Interviewer: The target is a DUF5405 family protein from Enterobacterales, possibly just one domain, and the binder is an antibody Fv.

The target sequence is: MRLDIDDRYAITRYKDDYVLNAITSGEHGEPRLAVLAIYQTRVELVSDLLNHATRRAGLADIPALIAETQRLAELCQRAFALPTL

The starting design is: VH: EVQLVESGGGLVQPGGSLRLSCAASGFTFSRRAMTWVRQAPGKGLEWIGYIDILNGETYYASWAKSRSTISRDTSKNTVYLQMGSLRAEDMAVYYCARHGEGVATYIDAWGQGTTVTVSS VL: AIRMTQSPSSFSASTGDRVTITCQASESIGDDLSWYQQKPGKAPKLLIYYANRLQSGVPSRFSGSGSGTDFTLTISSLQPEDFATYYCAQFDYYSSFRTVFGGGTKVEIK

Predicted complex (target, then binder):
């Protein structure tokens, strides 16, 4: 139950909560997840990720910022799938 | 309200070890990443290592990696630092520190520190 | 690893002075810079995060500016309680999870 957003971030679950992870390398170069934060809702996770990831990317150009925000939002939407009924 | 209380400091011999504890209260401990930082007398702040939430994955400064272990016990709201092969340059005040909520790139709470003295 | 260079290392100032402290990163860190105040014998205290965001309870005479590699902490009118050492710091939440501190700037009474 790991959903990669891109090559930098992955979403996992812990009980009923959503976990945002950084994808990192371990001592031997193996992929690892470093837990960044935990959220009760998908909206909280997506909001915090978008704000943080676009800030870190250093996007000063408004069109580029919008494009990256849309890209990440679409990736998050696919990762969460449609709401359960 | 928020408190981080370090303990376990004191006088140690060269080649000895230390085991420090940091008792946390006033916040949801399991949801906050923690960091150990030290400060030698008259010197600046020096990062030792970091422990994440949930999984307890640890990351260390290169100089600390071979002789340090950071762990946490969420049932006791406590973070630990164990360091071996102590030397004179390890004499310092050791601080436990908490990272902010969410994806935070800053430390928003510090303990008062515990002093480790290394004698010859 | 990123290096953080603070300047000056120390200086003397009078109450009421405008004080400026600089911090330079060896490579761009966006706005992921924080400022801490430490008084003698005390633990550090967060002042500024994300380069220019004031922590709750910090007086408005403190301000931060900059992005990329060059950052500034400003105290608009120095108060007696502001004589302390100030540290900038950068945290790499993506790969190493290292916090890199600047060397510190000691503000002394003139």
């Amino acid at each position: 139950m790991r959903l990669d957003i891109d090559d930098r971030y992955a979403i996992t679950r812990y009980k009923d909560d959503y976990v945002l992870n950084a994808i990192t390398s371990g001592e031997h170069g193996e992929p690892r997840l470093a837990v960044l934060a935990i959220y009760q809702t998908r909206v909280e996770l997506v909001s915090d990720l978008l704000n943080h990831a676009t800030r870190r990317a250093g996007l000063a150009d408004i069109p580029a910022l919008i494009a990256e925000t849309q890209r990440l939002a679409e990736l998050c939407q696919r990762a969460f799938a449609l709401p359960t009924l | 309200e928020v408190q981080l209380v370090e303990s376990g400091g004191g006088l140690v011999q060269p080649g000895g070890s230390l085991r420090l504890s940091c008792a946390a209260s006033g916040f949801t401990f399991s949801r906050r990443a923690m960091t150990w930082v030290r400060q030698a007398p008259g010197k600046g702040l020096e990062w030792i290592g970091y422990i994440d939430i949930l999984n307890g994955e640890t990351y260390y400064a290169s100089w600390a990696k071979s002789r340090s272990t950071i762990s946490r016990d969420t049932s006791k709201n406590t973070v630990y630092l164990q360091m071996g092969s102590l030397r004179a340059e390890d004499m310092a005040v050791y601080y436990c520190a908490r990272h902010g909520e969410g994806v935070a790139t800053y430390i928003d709470a510090w303990g008062q520190g515990t002093t480790v003295t290394v004698s010859s | 690893a990123i290096r953080m260079t603070q300047s000056p290392s120390s200086f003397s100032a009078s109450t009421g002075d405008r004080v400026t402290i600089t911090c330079q990163a060896s490579e761009s860190i966006g706005d992921d810079l924080s400022w801490y105040q430490q008084k003698p014998g005390k633990a550090p205290k967060l002042l500024i995060y994300y380069a220019n965001r004031l922590q709750s309870g910090v007086p408005s005479r403190f301000s931060g500016s900059g992005s990329g590699t060059d950052f500034t902490l400003t105290i608009s009118s120095l108060q007696p309680e502001d004589f302390a050492t100030y540290y900038c710091a950068q945290f790499d939440y993506y790969s190493s999870f290292r916090t890199v501190f600047g060397g510190g700037t000691k503000v002394e009474i003139k």

How does it sit?

Designer: The structures and binding outcomes here all come from a prediction model, not from measurement. Numbering is sequential along each chain, and residues not marked heavy or light are the target's.

The heavy CDR-H2 loop lies against strands bearing Tyr14, Val19, Val35 and Ile38. CDR-H3 reaches Leu36 and the helix at Asp48 and His52, while the light chain meets that helix at His52, Arg55 and Arg56.

Interviewer: The first variant is heavy R31D/L54F. Heavy Arg31 forms a salt bridge with Asp17 and touches Ile38, and heavy Leu54 rests on Tyr14, Val19, Val35 and Ile38. What happens?

Designer: It is predicted to bind far more weakly, with no reliable pose. Aspartate may repel Asp17, and phenylalanine may fit the hydrophobic patch poorly, but their effects can't be separated.

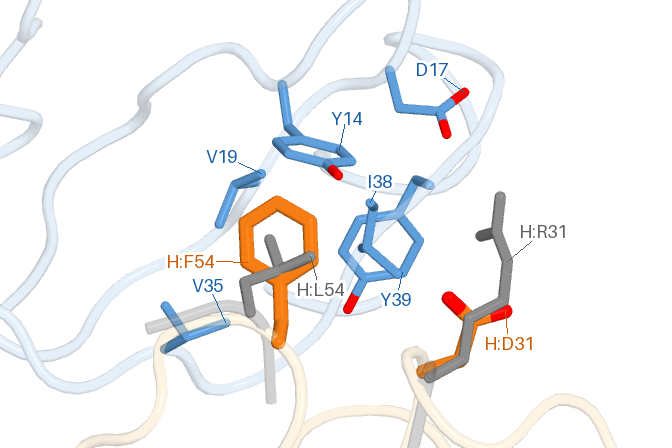
Heavy R31D/L54F overlaid on the earlier pose near Tyr14, Asp17 and Ile38, with old side chains gray, new ones orange and target residues blue. Only one of the repeated predictions is pictured each time, with dashes for its possible hydrogen bonds; the text counts only contacts that most of the models share.

Interviewer: What about heavy L54T with light D92A? Light Asp92 only grazes Arg56.

Designer: That scores far below the start, again without a trustworthy placement. Threonine is shorter and more polar than leucine, so it probably covers the patch less well, though the lost acid could also matter.

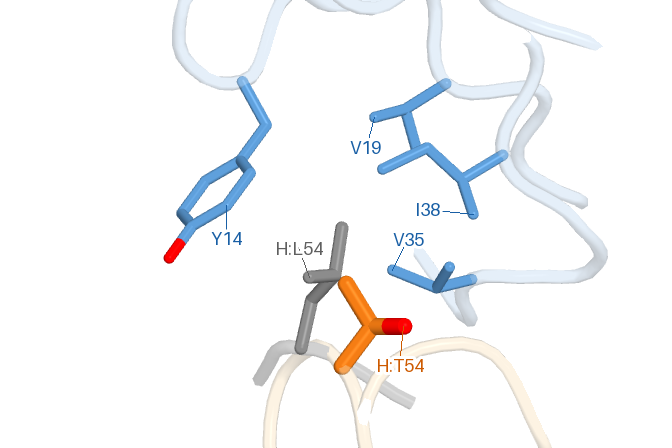
Heavy L54T overlaid on the earlier pose beside Tyr14, Val19, Val35 and Ile38.

Interviewer: Next is heavy R31G with light Y93N. Light Tyr93 lies against Leu36, His52 and Arg56, and hydrogen-bonds to His52.

Designer: The calculation strongly disfavors it and settles on no pose. Glycine cannot pair with Asp17, and asparagine lacks tyrosine's broad ring; either loss might be responsible.

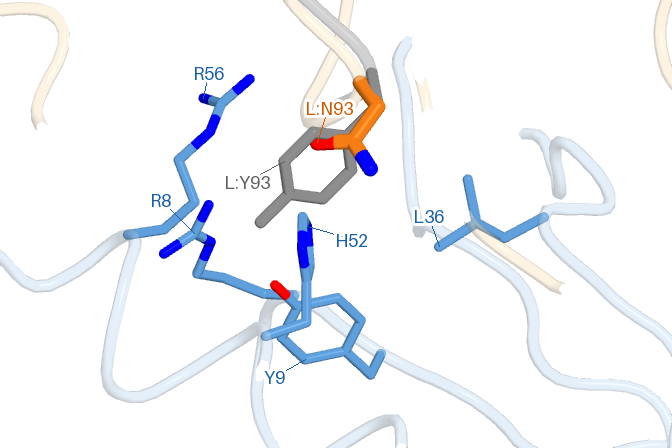
Light Y93N overlaid on the earlier pose near Leu36, His52 and Arg56.

Interviewer: And heavy E57D/A104R? Heavy Glu57 pairs with Arg32, while heavy Ala104, in CDR-H3, has no lasting contact.

Designer: This is predicted to bind more tightly and becomes the best design so far. Heavy Asp57 keeps the salt bridge, and heavy Arg104 lies against Leu36, making a backbone-to-backbone hydrogen bond with it. Heavy Arg31 also reaches Gln40, although heavy Ile53 leaves Val35, Ala37 and Ile38. The new hold on the strand may explain the gain, but neither mutation is tested alone.

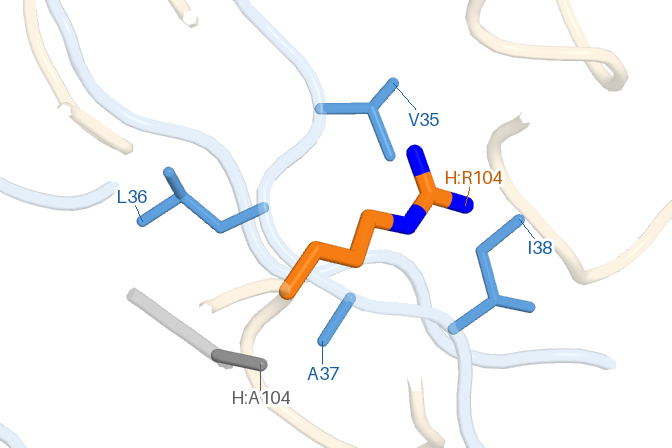
Heavy A104R beside Val35, Leu36, Ala37 and Ile38.

Interviewer: Building on that, take heavy G102Y with light Y93H. Heavy Gly102 skims Leu36, Ala37, Tyr39 and Asp48, and light Tyr93 still holds His52 and Arg56.

Designer: The pair is expected to hurt. Heavy Tyr102 presses against Asp48, while light His93 touches His52 but loses the hydrogen bond and the Arg56 contact. A large ring may crowd the space that glycine fits.

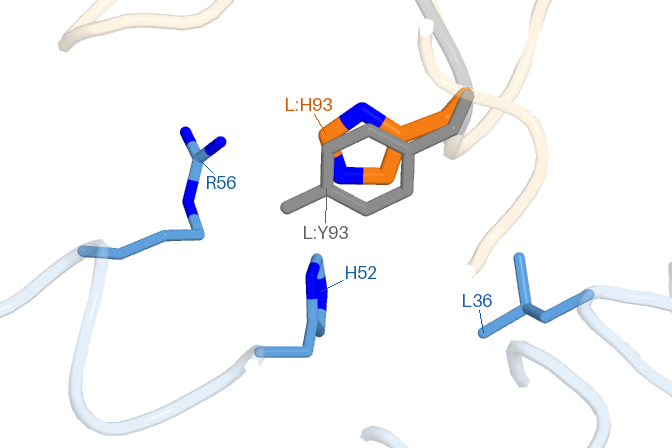
Light Y93H with Leu36, His52 and Arg56.

Interviewer: How about heavy L54P with light Y50Q? Heavy Leu54 now touches Tyr14 and Ile38, and light Tyr50 leans on Arg55.

Designer: It is expected to be a much weaker binder, and its position is uncertain. Proline could distort CDR-H2, while glutamine removes an aromatic face suited to arginine.

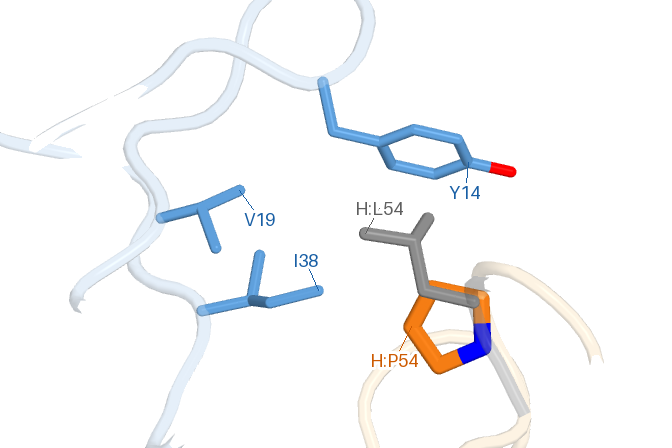
Heavy L54P near Tyr14, Val19 and Ile38.

Interviewer: Light Y93H/Y94H changes neighbors in CDR-L3. Light Tyr94 touches Ala22 and hydrogen-bonds to the Ile23 backbone. How does it compare?

Designer: It scores about level with the best design so far, which stays. Light His93 again keeps only its packing on His52, but light His94 meets Arg56 and hydrogen-bonds to it. That may offset the losses. It also hints that heavy Tyr102 is the larger problem in the earlier pairing.

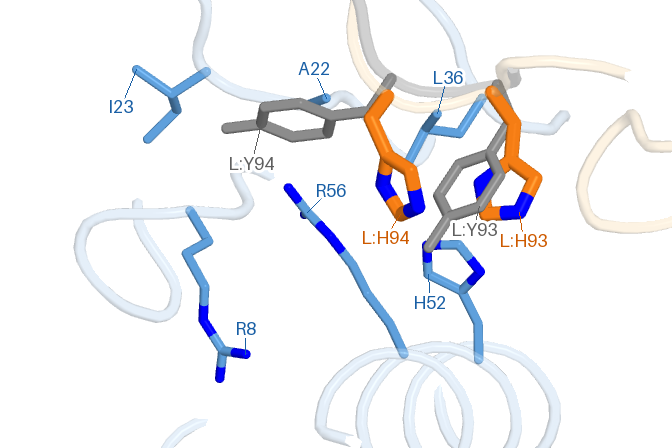
Light Y93H/Y94H among Ala22, Ile23, His52 and Arg56.

Interviewer: What of heavy L54F/R104L, replacing the residue on Tyr14 and Ile38 and the one bonded to Leu36?

Designer: Predicted binding is far weaker. Heavy Phe54 does touch Tyr14, Val19 and Ile38, and heavy Val103 gains Leu36. But heavy Leu104 lies on His52, without the Leu36 backbone bond. Heavy Arg31 loses Ile38 and Gln40, and light Tyr93 loses its hydrogen bond to His52. The changes seem to unsettle much of the interface.

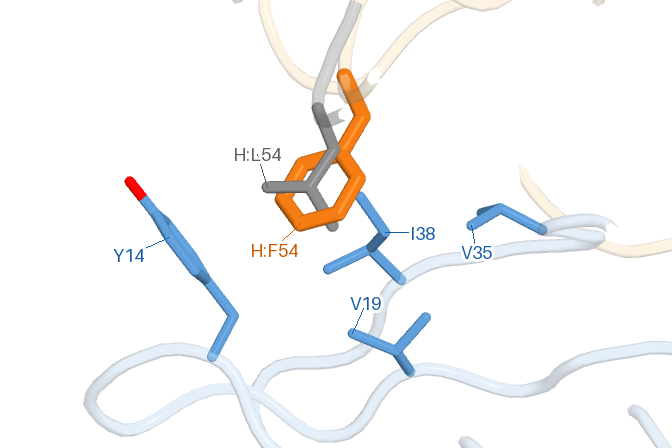
Heavy L54F with Tyr14, Val19, Val35 and Ile38.

Interviewer: Now heavy G102F with light Y50W, at the glycine near Asp48 and the tyrosine on Arg55?

Designer: These are expected to hurt badly. Light Trp50 stays on Arg55, and heavy Arg104 picks up Val35. Heavy Phe102 sits against Asp48, and heavy Val103 loses its backbone hydrogen bond to that residue. Bulk may be displacing CDR-H3, though the tryptophan could contribute.

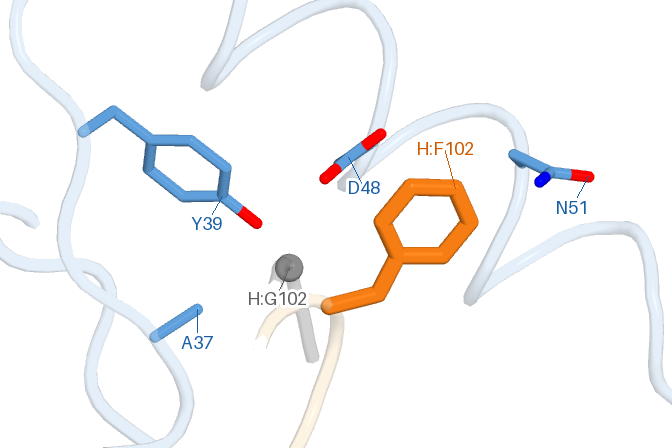
Heavy G102F near Ala37, Tyr39, Asp48 and Asn51.

Interviewer: Suppose lysines replace the residues on Leu36 and on Ala22 and Ile23: heavy R104K with light Y94K.

Designer: That scores far below the best design so far and yields no dependable pose. Positive charge at heavy 104 is not enough to preserve the result. Arginine's shape may matter, or light Lys94 may be unwelcome near Arg55 and Arg56.

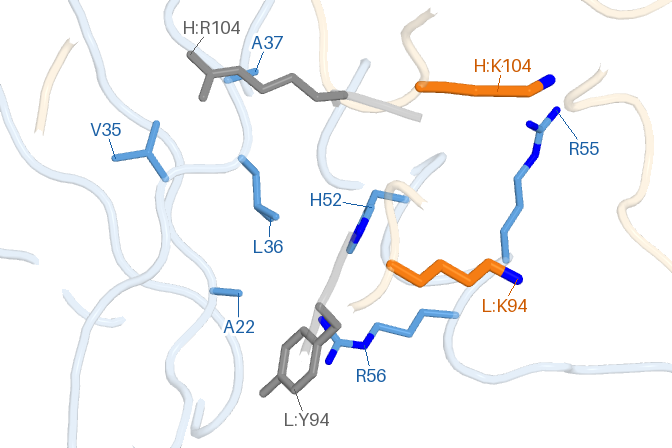
Heavy R104K and light Y94K, with Ala22, Leu36, Arg55 and Arg56.

Interviewer: And heavy D52E with light Y94F? Heavy Asp52 touches Val35, and light Tyr94 has its bond to Ile23.

Designer: The calculation favors it, making it the best design so far. Heavy Glu52 stays on Val35, light Phe94 rests against Tyr9 and Ala22, and heavy Leu54 regains Val19. The Ile23 hydrogen bond is gone, so it appears dispensable. Better hydrophobic packing is a plausible reason, though the credit can't be divided.

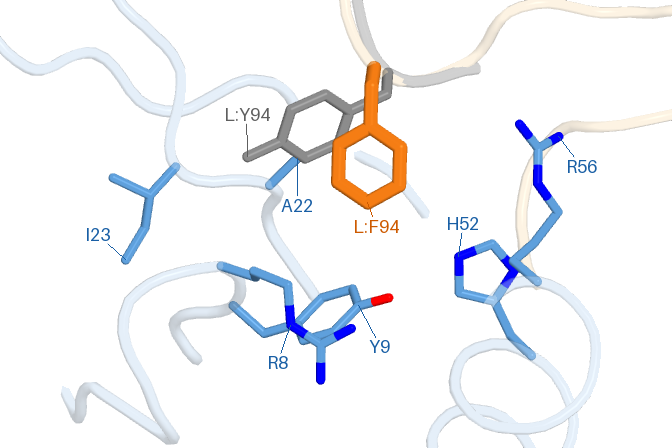
Light Y94F near Tyr9, Ala22 and Ile23.

Interviewer: From there, consider heavy G102D with light F91Y. The glycine still skims Asp48, and light Phe91 makes no consistent contact.

Designer: It is predicted to bind more weakly. Light Tyr91 has no consistent contact either, while heavy Asp102 lands against Asp48. Both crowding and repulsion between the acids are plausible.

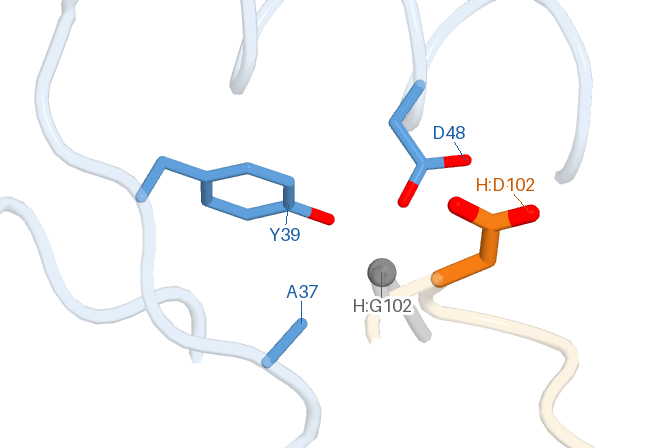
Heavy G102D beside Ala37, Tyr39 and Asp48.

Interviewer: What about heavy R31H/V103N? Heavy Arg31 pairs with Asp17 and touches Ile38 and Gln40. Heavy Val103 rests on His52, its backbone bonded to Asp48.

Designer: A much weaker binder is expected. Heavy His31 keeps Ile38 but offers Asp17 a hydrogen bond in place of the salt bridge. Heavy Asn103 merely brushes Arg55. The lost charge pair and the lost grip on the helix may both count.

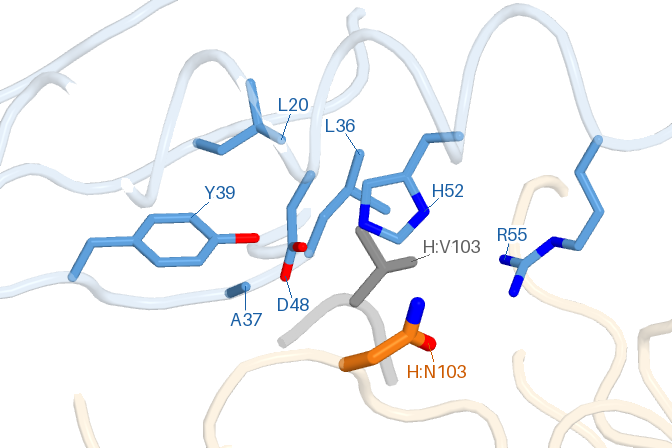
Heavy V103N near Leu36, Asp48, His52 and Arg55.

Interviewer: Next, heavy E52R/D57E. Heavy Glu52 lies on Val35, and heavy Asp57 now only grazes Leu33.

Designer: This scores above the best design so far and replaces it. Heavy Arg52 keeps Val35 and adds a hydrogen bond to the Leu36 backbone. Heavy Glu57, the original residue, restores the Arg32 salt bridge, and light Tyr93 gains a backbone hydrogen bond with His52. Arginine can donate to a backbone carbonyl, and glutamate reaches farther than aspartate, so both may help.

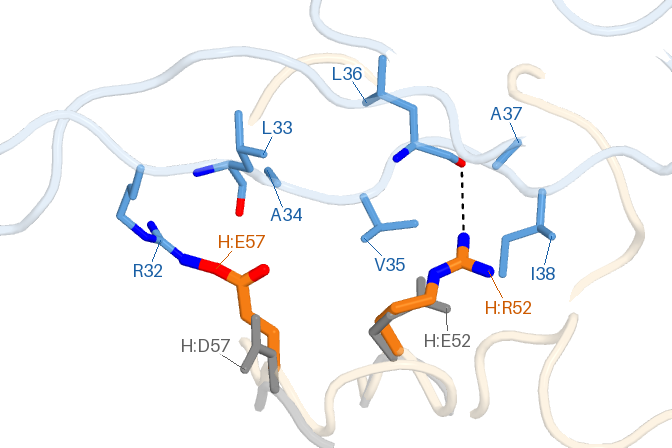
Heavy E52R/D57E alongside Arg32, Val35 and Leu36.

Interviewer: How does heavy S30Y with light D32S fare? Heavy Ser30 brushes Tyr14 and Ile38, and light Asp32 forms a salt bridge with Arg55.

Designer: Predicted binding is essentially unchanged, so neither is kept. Heavy Tyr30 lies against Tyr14, Lys15 and Asp17, hydrogen-bonding to the last. Light Ser32 has no stable contact, and light Tyr93 loses its backbone bond to His52. Gains and losses may cancel.

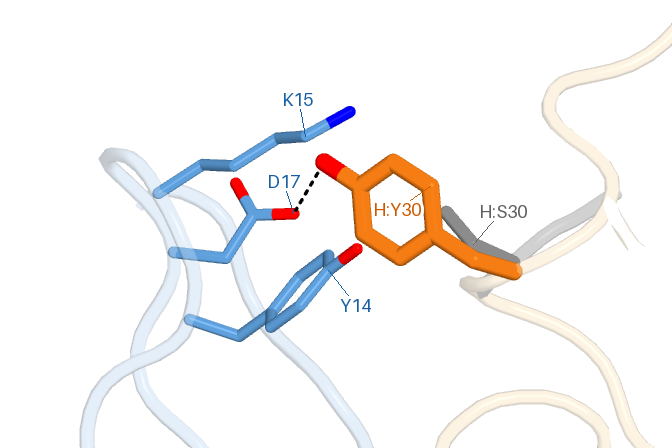
Heavy S30Y with Tyr14, Lys15 and Asp17.

Interviewer: Take heavy L54P with light F97M. The leucine covers Tyr14, Val19 and Ile38, and light Phe97 rests on Leu36.

Designer: The calculation heavily disfavors it. Heavy Pro54 keeps only Ile38, light Met97 just grazes Val35, and light Tyr93 loses its backbone bond to His52. Heavy Asn55 moves onto Tyr14 and Ile38, and heavy Arg104 trades an awkward contact with Arg55 for a salt bridge with Asp48. Those gains apparently cannot make up for the losses.

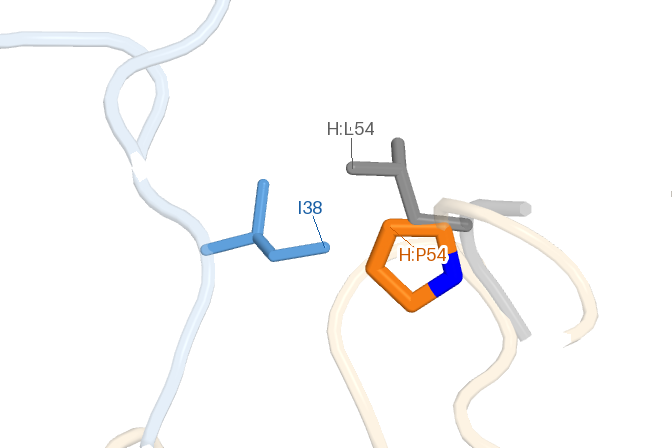
Heavy L54P near Ile38, with the old binder overlaid on the new pose.

Interviewer: And heavy V103K with light D32I? The valine sits on Leu36, Asp48 and His52, and the aspartate pairs with Arg55.

Designer: It is predicted to bind far more weakly, with no convincing pose. Losing light Asp32 is tolerated in the variant with heavy Tyr30, so a long, charged lysine in valine's place may be the greater problem, though isoleucine could contribute.

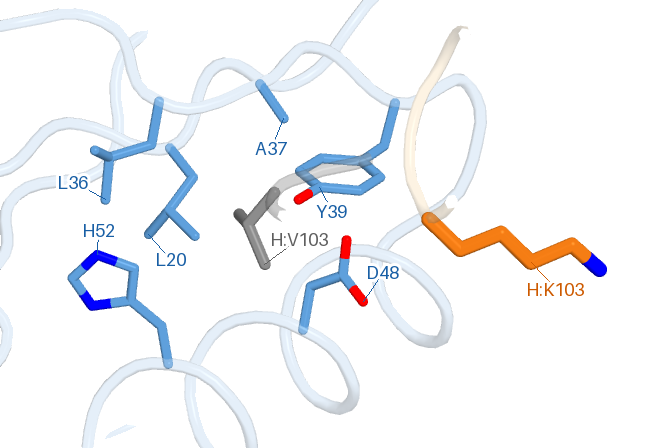
Heavy V103K overlaid on the earlier pose near Leu36, Asp48 and His52.

Interviewer: Which design is best overall?

Designer: The one from the heavy E52R/D57E variant. Relative to the start it carries heavy D52R/A104R and light Y94F, and it is predicted to bind far more tightly, with a confidently modelled interface. In this pose, heavy Arg104 lies against Arg55 despite their like charges, so contacts don't fully explain its role. Light Phe94 lies on His52, Arg55 and Arg56.

Its sequence is: VH: EVQLVESGGGLVQPGGSLRLSCAASGFTFSRRAMTWVRQAPGKGLEWIGYIRILNGETYYASWAKSRSTISRDTSKNTVYLQMGSLRAEDMAVYYCARHGEGVRTYIDAWGQGTTVTVSS VL: AIRMTQSPSSFSASTGDRVTITCQASESIGDDLSWYQQKPGKAPKLLIYYANRLQSGVPSRFSGSGSGTDFTLTISSLQPEDFATYYCAQFDYFSSFRTVFGGGTKVEIK

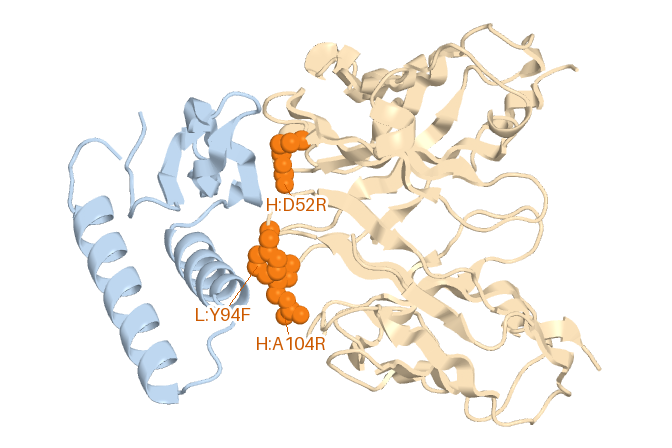
The final complex, with the target pale blue, the binder pale orange and side chains differing from the start as orange spheres.

Interviewer: So what does this target want from a binder?

Designer: The predictions favor hydrophobic cover on its strands and helix, with complementary charges around it. That means heavy Leu54 on Tyr14, Val19 and Ile38, compact heavy Val103 on Leu36 and His52, and aromatics at light 93, 94 and 97. They favor heavy Arg52 for the Leu36 backbone, heavy Arg31 for Asp17, heavy Glu57 for Arg32, and acids at light 31 and 32 for Arg55. Heavy Arg104 and light Tyr50 also look worth keeping.

They disfavor bulk or an acid at heavy Gly102, polar or charged replacements for heavy Val103, and every substitution tried for heavy Arg31 or Leu54. Since the mutations come in pairs, these preferences are inferences, firmest where a position gives the same predicted outcome with different partners.